Scientist: The target is a protein kinase domain-containing protein from the Bacillus cereus group.

Target sequence: VYTEREVLKILYEILEIVSVFHNKGIIHRDLRIPNILMKENQISIIDFGLAKLKGEGDERATAYEGEQALMREVHFRSDFYALGHFSLFLLYAGYESNEKHEKHEKPWYDELTLENYNREMLMRMLQIKTPYYENVQDLKKDIAFALERMEVPCFKSF

Starting binder: MRRRVRIQQDPDADERPVEYEGREVVAEIRDGEPHATIDGRPARFWSRYFPALELWLFHVYVD

This is the structural model for those sequences.
């Protein structure tokens, strides 16, 4: 079970790996639980079988619908979309529901107790709120800033 | 404070019983609907499907 802050730390470490292949123009397009290995405080990303290069076409583009269209877009933000859902999965591991929710799901942003800036970050990753994240560096910057804000009372208010 | 068992369930995989404090907890999807049992009896649970991950998450309450 992970705290909100621990999830952001994990996400940042994943994005350090993602930046390596994004800097080479590679989009993974399949960042799911089985493909993100977390062993002994080490993270590995495997299975680039659906990966494509930035600017590359996709013959199947018109066949994708809904969630798949966002996962499979040949753009860096597809990997951020997937990692947004990965982050939600980790956050839900500790979620304590009430009986009203047995089969009727609320949107995650109404169910999870999150810092507002983390909720907005996830909304941007999940492409619910503009502007979307379009590069790994902008996303990593926002996570680093969020981690700083969550760790200590403001020392800079001196 | 409510005790619970967390189960990740691939919608295409056979369910795997989970042992918790001597009880058999099962989470499964039948006809597209989530179900959970403890020792074969219906249990209270929360569940959520994550389409992008192709995965169900269950919290089965053990009272």

Colleague: All structures and binding effects discussed here are computed rather than measured.

Scientist: Do the binder substitutions Arg48→Ala and His59→Tyr damage the interface? Arg48, on strand 5, forms salt bridges with target Glu105 and Glu111, while His59, on strand 6, hydrogen-bonds to the backbone of target Tyr92 and Tyr95.

Colleague: Yes, binding likely suffers, so the starting design stays. The variant has no reliable modelled placement. Losing the salt bridges is a plausible cause, though either substitution could be responsible.

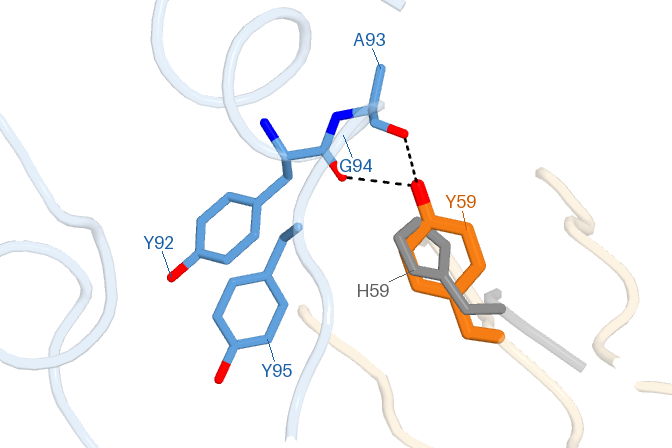
His59→Tyr beside target Tyr92 and Tyr95, with the old side chain gray, the new one orange and target residues blue. Throughout, dashed lines are the polar contacts of just the one model drawn; the text follows the consensus of the predictions, so the two can differ.

Scientist: Would you keep Arg6→Asn with Leu55→Val? On strand 1, Arg6 touches target Ala93 and bonds to its backbone. On strand 6, Leu55 rests against target Phe89.

Colleague: Keep it; predicted binding improves greatly, making this the best design so far. Asn6 retains the backbone bond and Val55 still meets Phe89. Shorter side chains may fit more easily here, but I can't divide the credit.

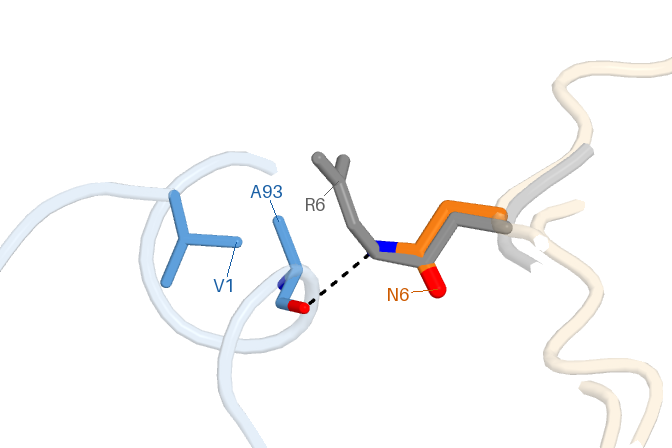
Arg6→Asn near target Val1 and Ala93.

Scientist: Assume we add Ile29→Val and Trp46→Phe. Ile29, on strand 3, has no stable target contact, while Trp46, on strand 5, lies against target Tyr92, Tyr95 and Ser97. Is binding predicted to drop?

Colleague: Yes, it's predicted to drop, so neither stays. Phe46 touches the same residues and Val29 remains out of contact, leaving no clear explanation.

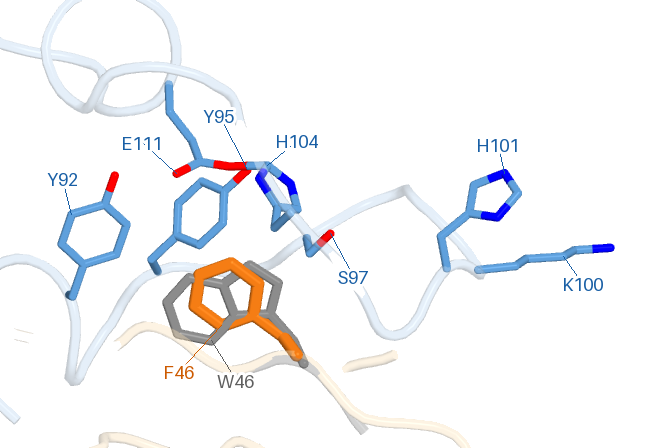
Trp46→Phe beside target Tyr92, Tyr95 and Ser97.

Scientist: Would Tyr49→Ser count as affinity-maturing? This strand 5 tyrosine only grazes target Glu105.

Colleague: Yes, predicted affinity rises, and this becomes the best design so far. Ser49 hydrogen-bonds to Glu105 through both side chain and backbone, probably because its small size lets the carboxylate approach. Binder Glu54 also gains contact with target Arg32.

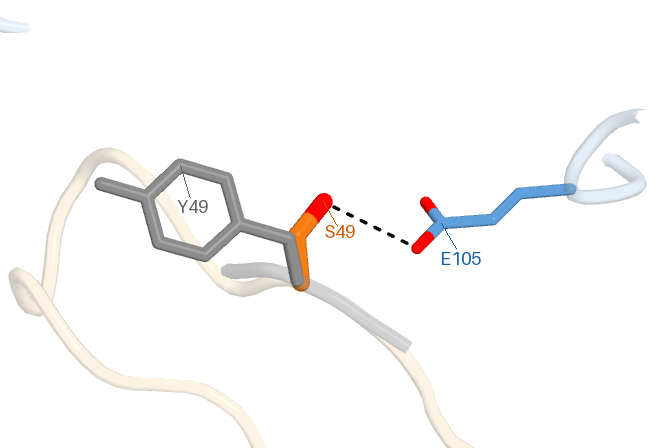
Tyr49→Ser beside target Glu105.

Scientist: What's the binding outcome of Arg4→Asn? From strand 1, Arg4 bonds to the backbone of target Ala93 and Tyr95 and pairs with target Glu96.

Colleague: No meaningful shift is predicted, and Arg4 stays. Asn4 makes no lasting target contact, which suggests the arginine's interactions add little overall.

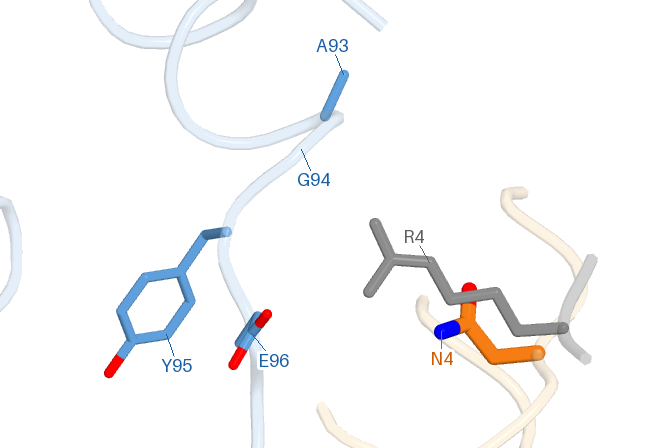
Arg4→Asn near target Ala93, Tyr95 and Glu96.

Scientist: Can you tell me whether Arg48→Glu with Leu57→Phe harms the interface? Arg48 engages target Tyr92, Glu105, Lys106 and Glu111. Leu57, on strand 6, sits against target Phe89 and Tyr92.

Colleague: Yes, binding likely suffers badly, so both are discarded. No dependable bound arrangement emerges. Glu48 would presumably be repelled by the target's glutamates, and Phe57 might crowd its aromatic rings.

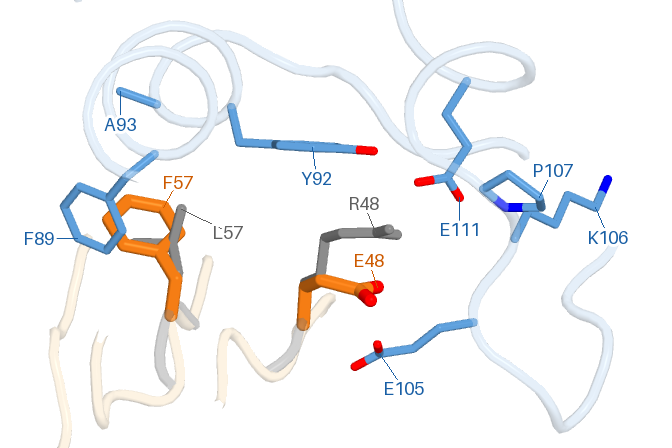
Arg48→Glu and Leu57→Phe overlaid on the earlier design's pose, near target Phe89, Tyr92, Glu105 and Glu111.

Scientist: Would you keep or drop Gln8→Met with Ala52→Asp? Gln8, on strand 1, touches target Phe89. Ala52, in a loop, nestles against target Glu67, Met71 and His85.

Colleague: Drop it; modelled binding weakens. Met8 adds contact with target Ile33, and Asp52 hydrogen-bonds to target Tyr81 and His85. However, its negative charge lands near Glu67, which may outweigh those gains.

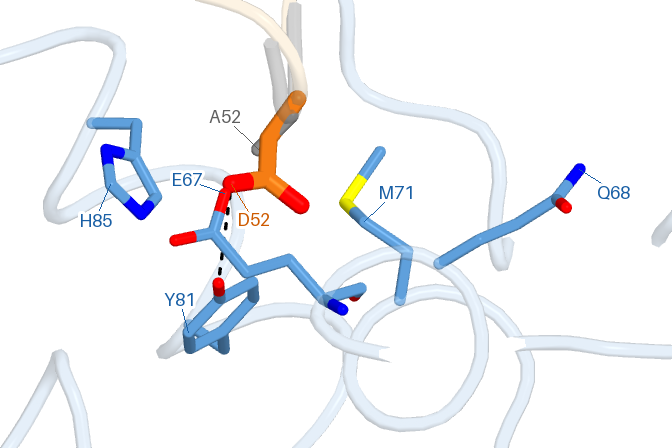
Ala52→Asp among target Glu67, Met71, Tyr81 and His85.

Scientist: Suppose we make Ala52→Arg at that site, along with Leu57→Val beside target Phe89 and Tyr92. Is binding expected to fall?

Colleague: Yes, it's expected to fall sharply, so neither is kept. The variant can't be placed with confidence. Arginine may be too bulky despite complementing target Glu67, and valine may not reach the rings.

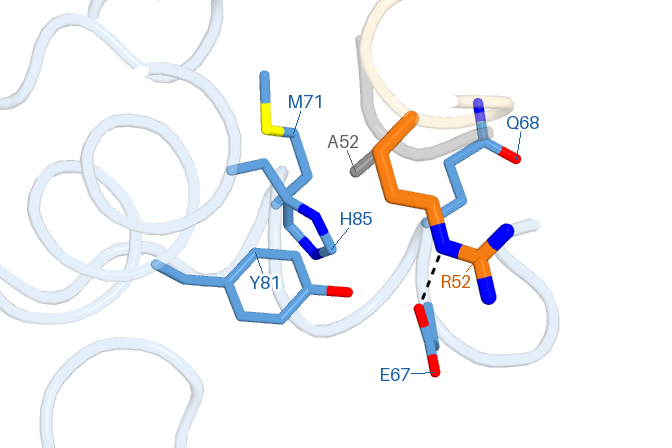
Ala52→Arg near target Glu67, Met71 and His85.

Scientist: Does Arg44→Asn mature affinity? This binder loop residue has no regular partner on the target.

Colleague: No, predicted affinity stays flat, so the substitution isn't adopted. Asn44 merely brushes target His101, consistent with a peripheral position.

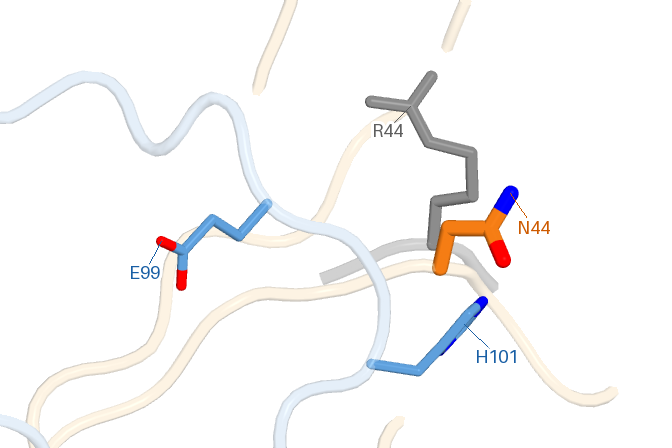
Arg44→Asn near target Glu99 and His101.

Scientist: What happens with Asn6→His and Ala52→Leu? Asn6 bonds to the backbone of target Ala93, and Ala52 bonds through its own backbone to target Glu67.

Colleague: A large reduction in predicted binding, so both are dropped. His6 keeps its bond. Leu52 reaches target Tyr81 but loses the bond to Glu67, and binder Pro51 loses contact there too. Even uncharged bulk may displace this loop, though His6 could contribute.

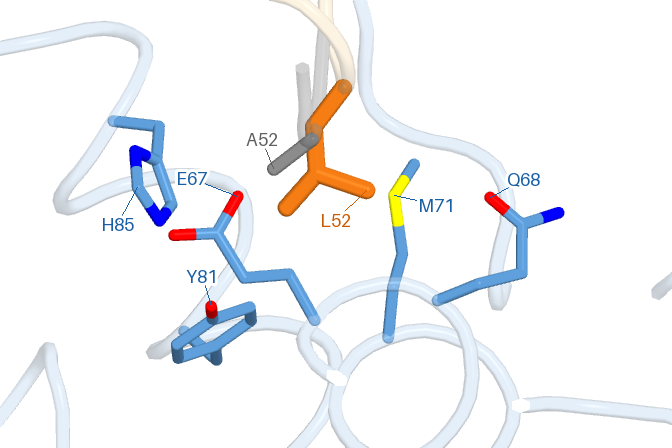
Ala52→Leu among target Glu67, Met71, Tyr81 and His85.

Scientist: Does Gln8→Thr with Arg44→Asp damage the interface? Gln8 leans on target Phe89, while Arg44 has no stable contact.

Colleague: No, it likely benefits binding, and this is now the best design so far. Thr8 still touches Phe89 and Asp44 has no steady partner, so the contacts don't reveal why it helps or which substitution matters.

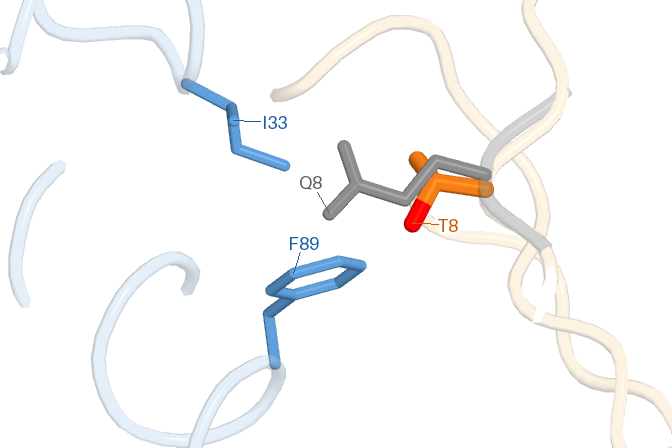
Gln8→Thr near target Ile33 and Phe89.

Scientist: Is Phe50→Ala with Glu54→Asp worth keeping? Phe50, on strand 5, fits against target Leu88, Phe89 and Tyr92. Glu54, on strand 6, forms a salt bridge with target Arg32.

Colleague: Drop it; computed binding suffers greatly. Ala50 leaves that hydrophobic patch, Asp54 loses the salt bridge, and binder Leu53 slips off Phe89. Both new side chains are probably too short for their partners.

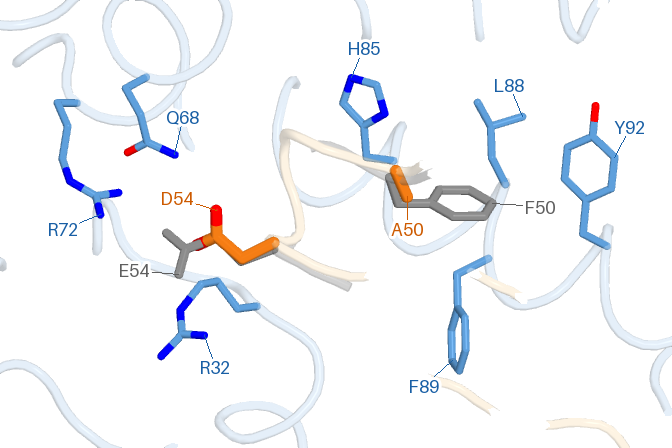
Phe50→Ala and Glu54→Asp with target Arg32, Leu88, Phe89 and Tyr92.

Scientist: Assume Leu53→Glu and His59→Met are introduced. Loop residue Leu53 contacts target Ile33, His85 and Phe89, and His59 bonds to the target backbone at Tyr92 and Tyr95. Does predicted binding drop?

Colleague: Yes, it's predicted to drop steeply, so neither stays. Glu53 bonds to Ile33's backbone but leaves His85 and Phe89. Met59 touches Tyr95 without the histidine's hydrogen bonds. Lost hydrophobic packing and lost backbone bonds may both matter.

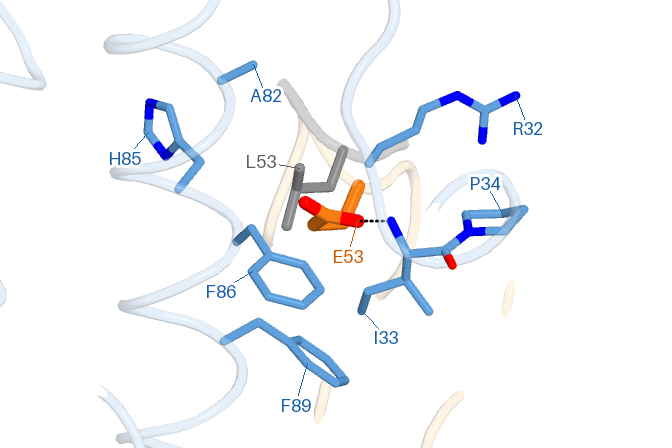
Leu53→Glu among target Arg32, Ile33, His85 and Phe89.

Scientist: Would Leu53→Glu be affinity-maturing if paired with Trp46→Ile, replacing the ring against target Tyr92, Tyr95 and Ser97?

Colleague: No, predicted affinity erodes severely, and the variant is set aside. Its position on the target is uncertain. Charge at binder position 53 is again a suspect, but so is losing tryptophan's broad face.

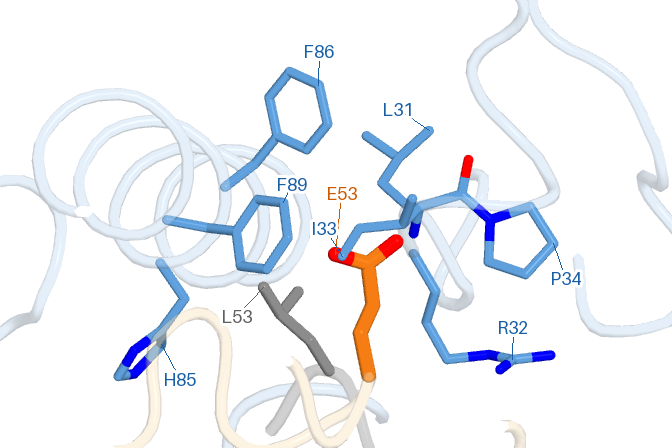
Leu53→Glu overlaid on the earlier design's pose, near target Ile33, His85 and Phe89.

Scientist: What's the outcome of Phe50→Trp with Glu54→Asp? These again replace the partners of the target's Leu88, Phe89 and Tyr92 patch and its Arg32.

Colleague: A large predicted loss of binding, so neither is adopted. Trp50 hydrogen-bonds to target His85 but gives up Phe89, and Asp54 loses Arg32. The larger ring may fit poorly, though the shared Glu54→Asp could account for much of the loss in both Phe50 variants.

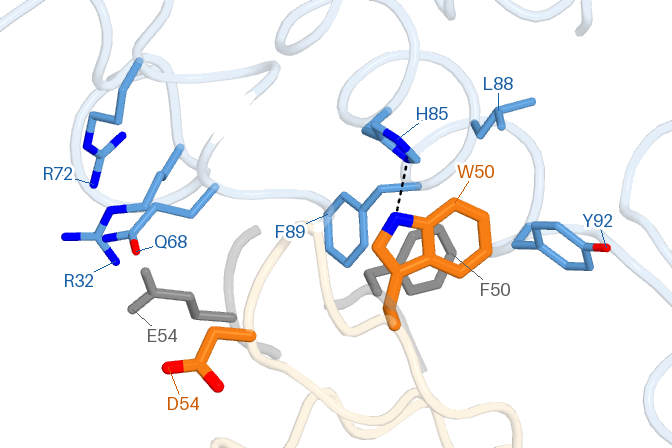
Phe50→Trp and Glu54→Asp with target Arg32, His85, Phe89 and Tyr92.

Scientist: Would Thr8→Phe with Asp14→Gly hurt the interface? Thr8 touches target Phe89, and Asp14 sits in a loop without lasting target contact.

Colleague: Yes, binding likely suffers heavily, so both go. Phe8 still meets Phe89, and the contacts don't explain the loss. Possibly the ring crowds the site or glycine loosens the binder's loop.

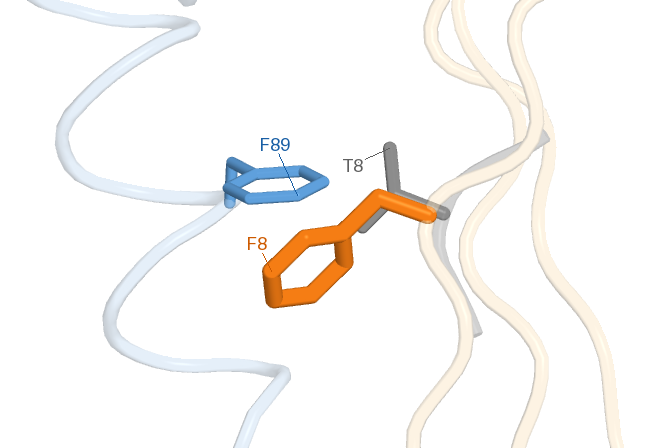
Thr8→Phe beside target Phe89.

Scientist: Would you keep Arg4→Tyr with Asp10→Ala? Arg4 bonds to the target backbone at Ala93 and Tyr95, while loop residue Asp10 has no stable target partner.

Colleague: Drop it; predicted binding declines. Tyr4 keeps only the Ala93 bond. Since Arg4→Asn loses both without apparent cost, the missing bond is a weak explanation. The ring itself or the removal of Asp10 may be responsible.

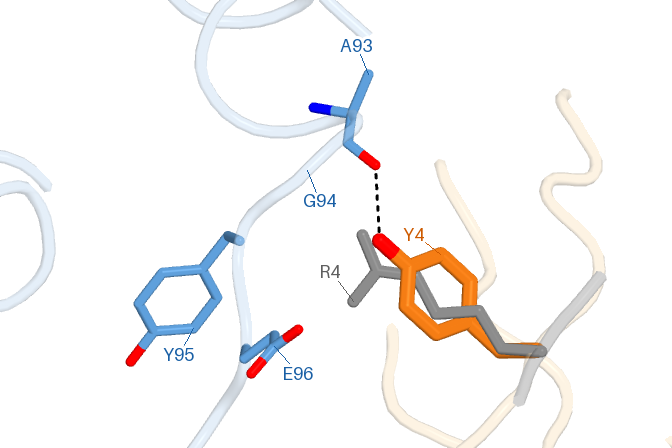
Arg4→Tyr near target Ala93, Tyr95 and Glu96.

Scientist: Suppose we introduce Ala52→Asn and Glu54→Lys. Ala52 touches target Glu67, Met71 and His85, and Glu54 pairs with target Arg32. Is binding predicted to fall?

Colleague: Yes, the predicted fall is large, so neither stays. Asn52 hydrogen-bonds to target Glu67, Tyr81 and His85 but leaves Met71. Lys54 loses the salt bridge and sits near target Arg72. Repulsion there and crowding in the binder's loop could outweigh the new bonds.

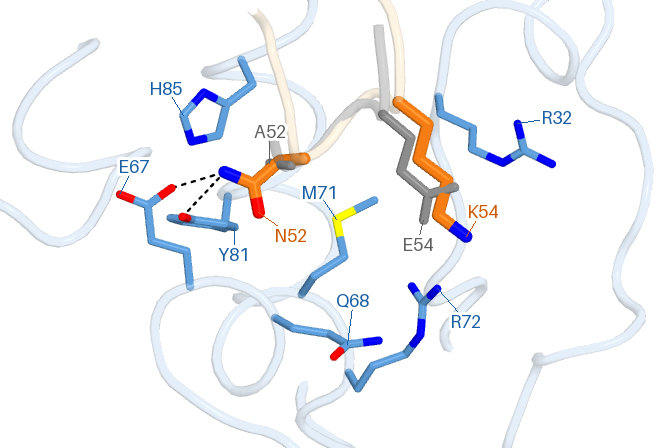
Ala52→Asn and Glu54→Lys with target Arg32, Glu67, Arg72 and His85.

Scientist: Would Arg48→Phe with Glu54→Asp mature affinity? Arg48 hydrogen-bonds to target Tyr92 and Lys106 and forms a salt bridge with target Glu111, as Glu54 does with target Arg32.

Colleague: No, modelled affinity erodes greatly, and both are rejected. There is no trustworthy bound structure, but phenylalanine cannot supply arginine's polar bonds, and aspartate may again fall short of Arg32.

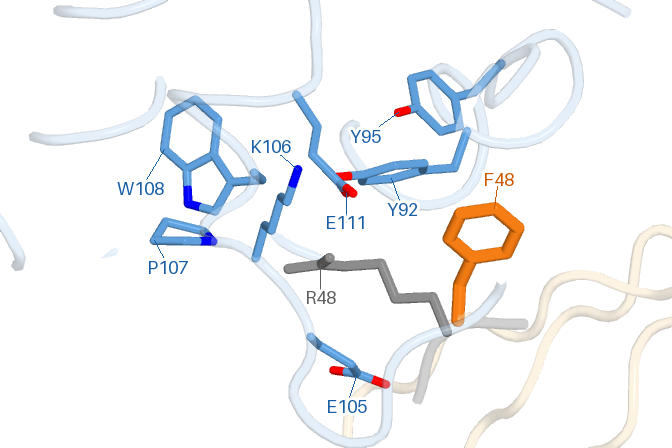
Arg48→Phe overlaid on the earlier design's pose, near target Tyr92, Lys106, Trp108 and Glu111.

Scientist: Which design is best overall?

Colleague: The one carrying Arg6→Asn, Gln8→Thr, Arg44→Asp, Tyr49→Ser and Leu55→Val. It is predicted to bind far better than the starting design, with a confidently modelled interface.

Final binder: MRRRVNITQDPDADERPVEYEGREVVAEIRDGEPHATIDGRPADFWSRSFPALEVWLFHVYVD

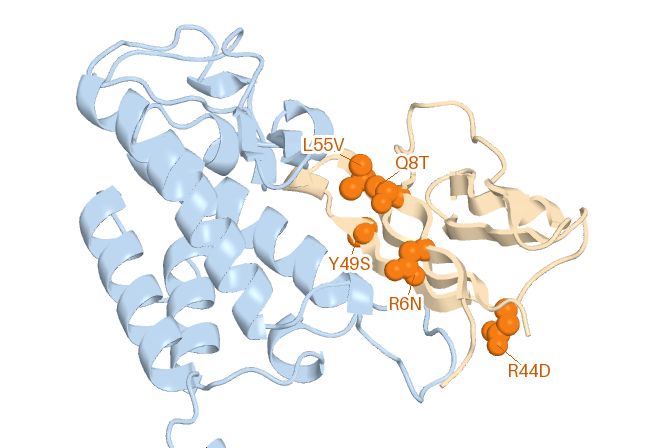
The final complex, with the target pale blue, the binder pale orange and side chains that differ from the start as orange spheres.

Scientist: What does this target want from a binder?

Colleague: The predictions favor hydrophobic cover for the target helix around Phe89 and Tyr92, supplied by the binder's aromatic Trp46 and Phe50 and aliphatic Leu53, Val55 and Leu57. Around that core, they favor matched polar partners: positive Arg48 for target Glu111, small Ser49 for target Glu105, long and negative Glu54 for target Arg32, and Asn6 and His59 for the target backbone. Compact residues seem to suit binder positions 8 and 52, while positions 4 and 44 tolerate some change.

They disfavor enlarging binder Ala52 even for extra hydrogen bonds, charging Leu53, resizing Phe50, removing Arg48's positive charge, and shortening Glu54 or reversing its charge. Those warnings come from paired substitutions, so each position's share remains an inference.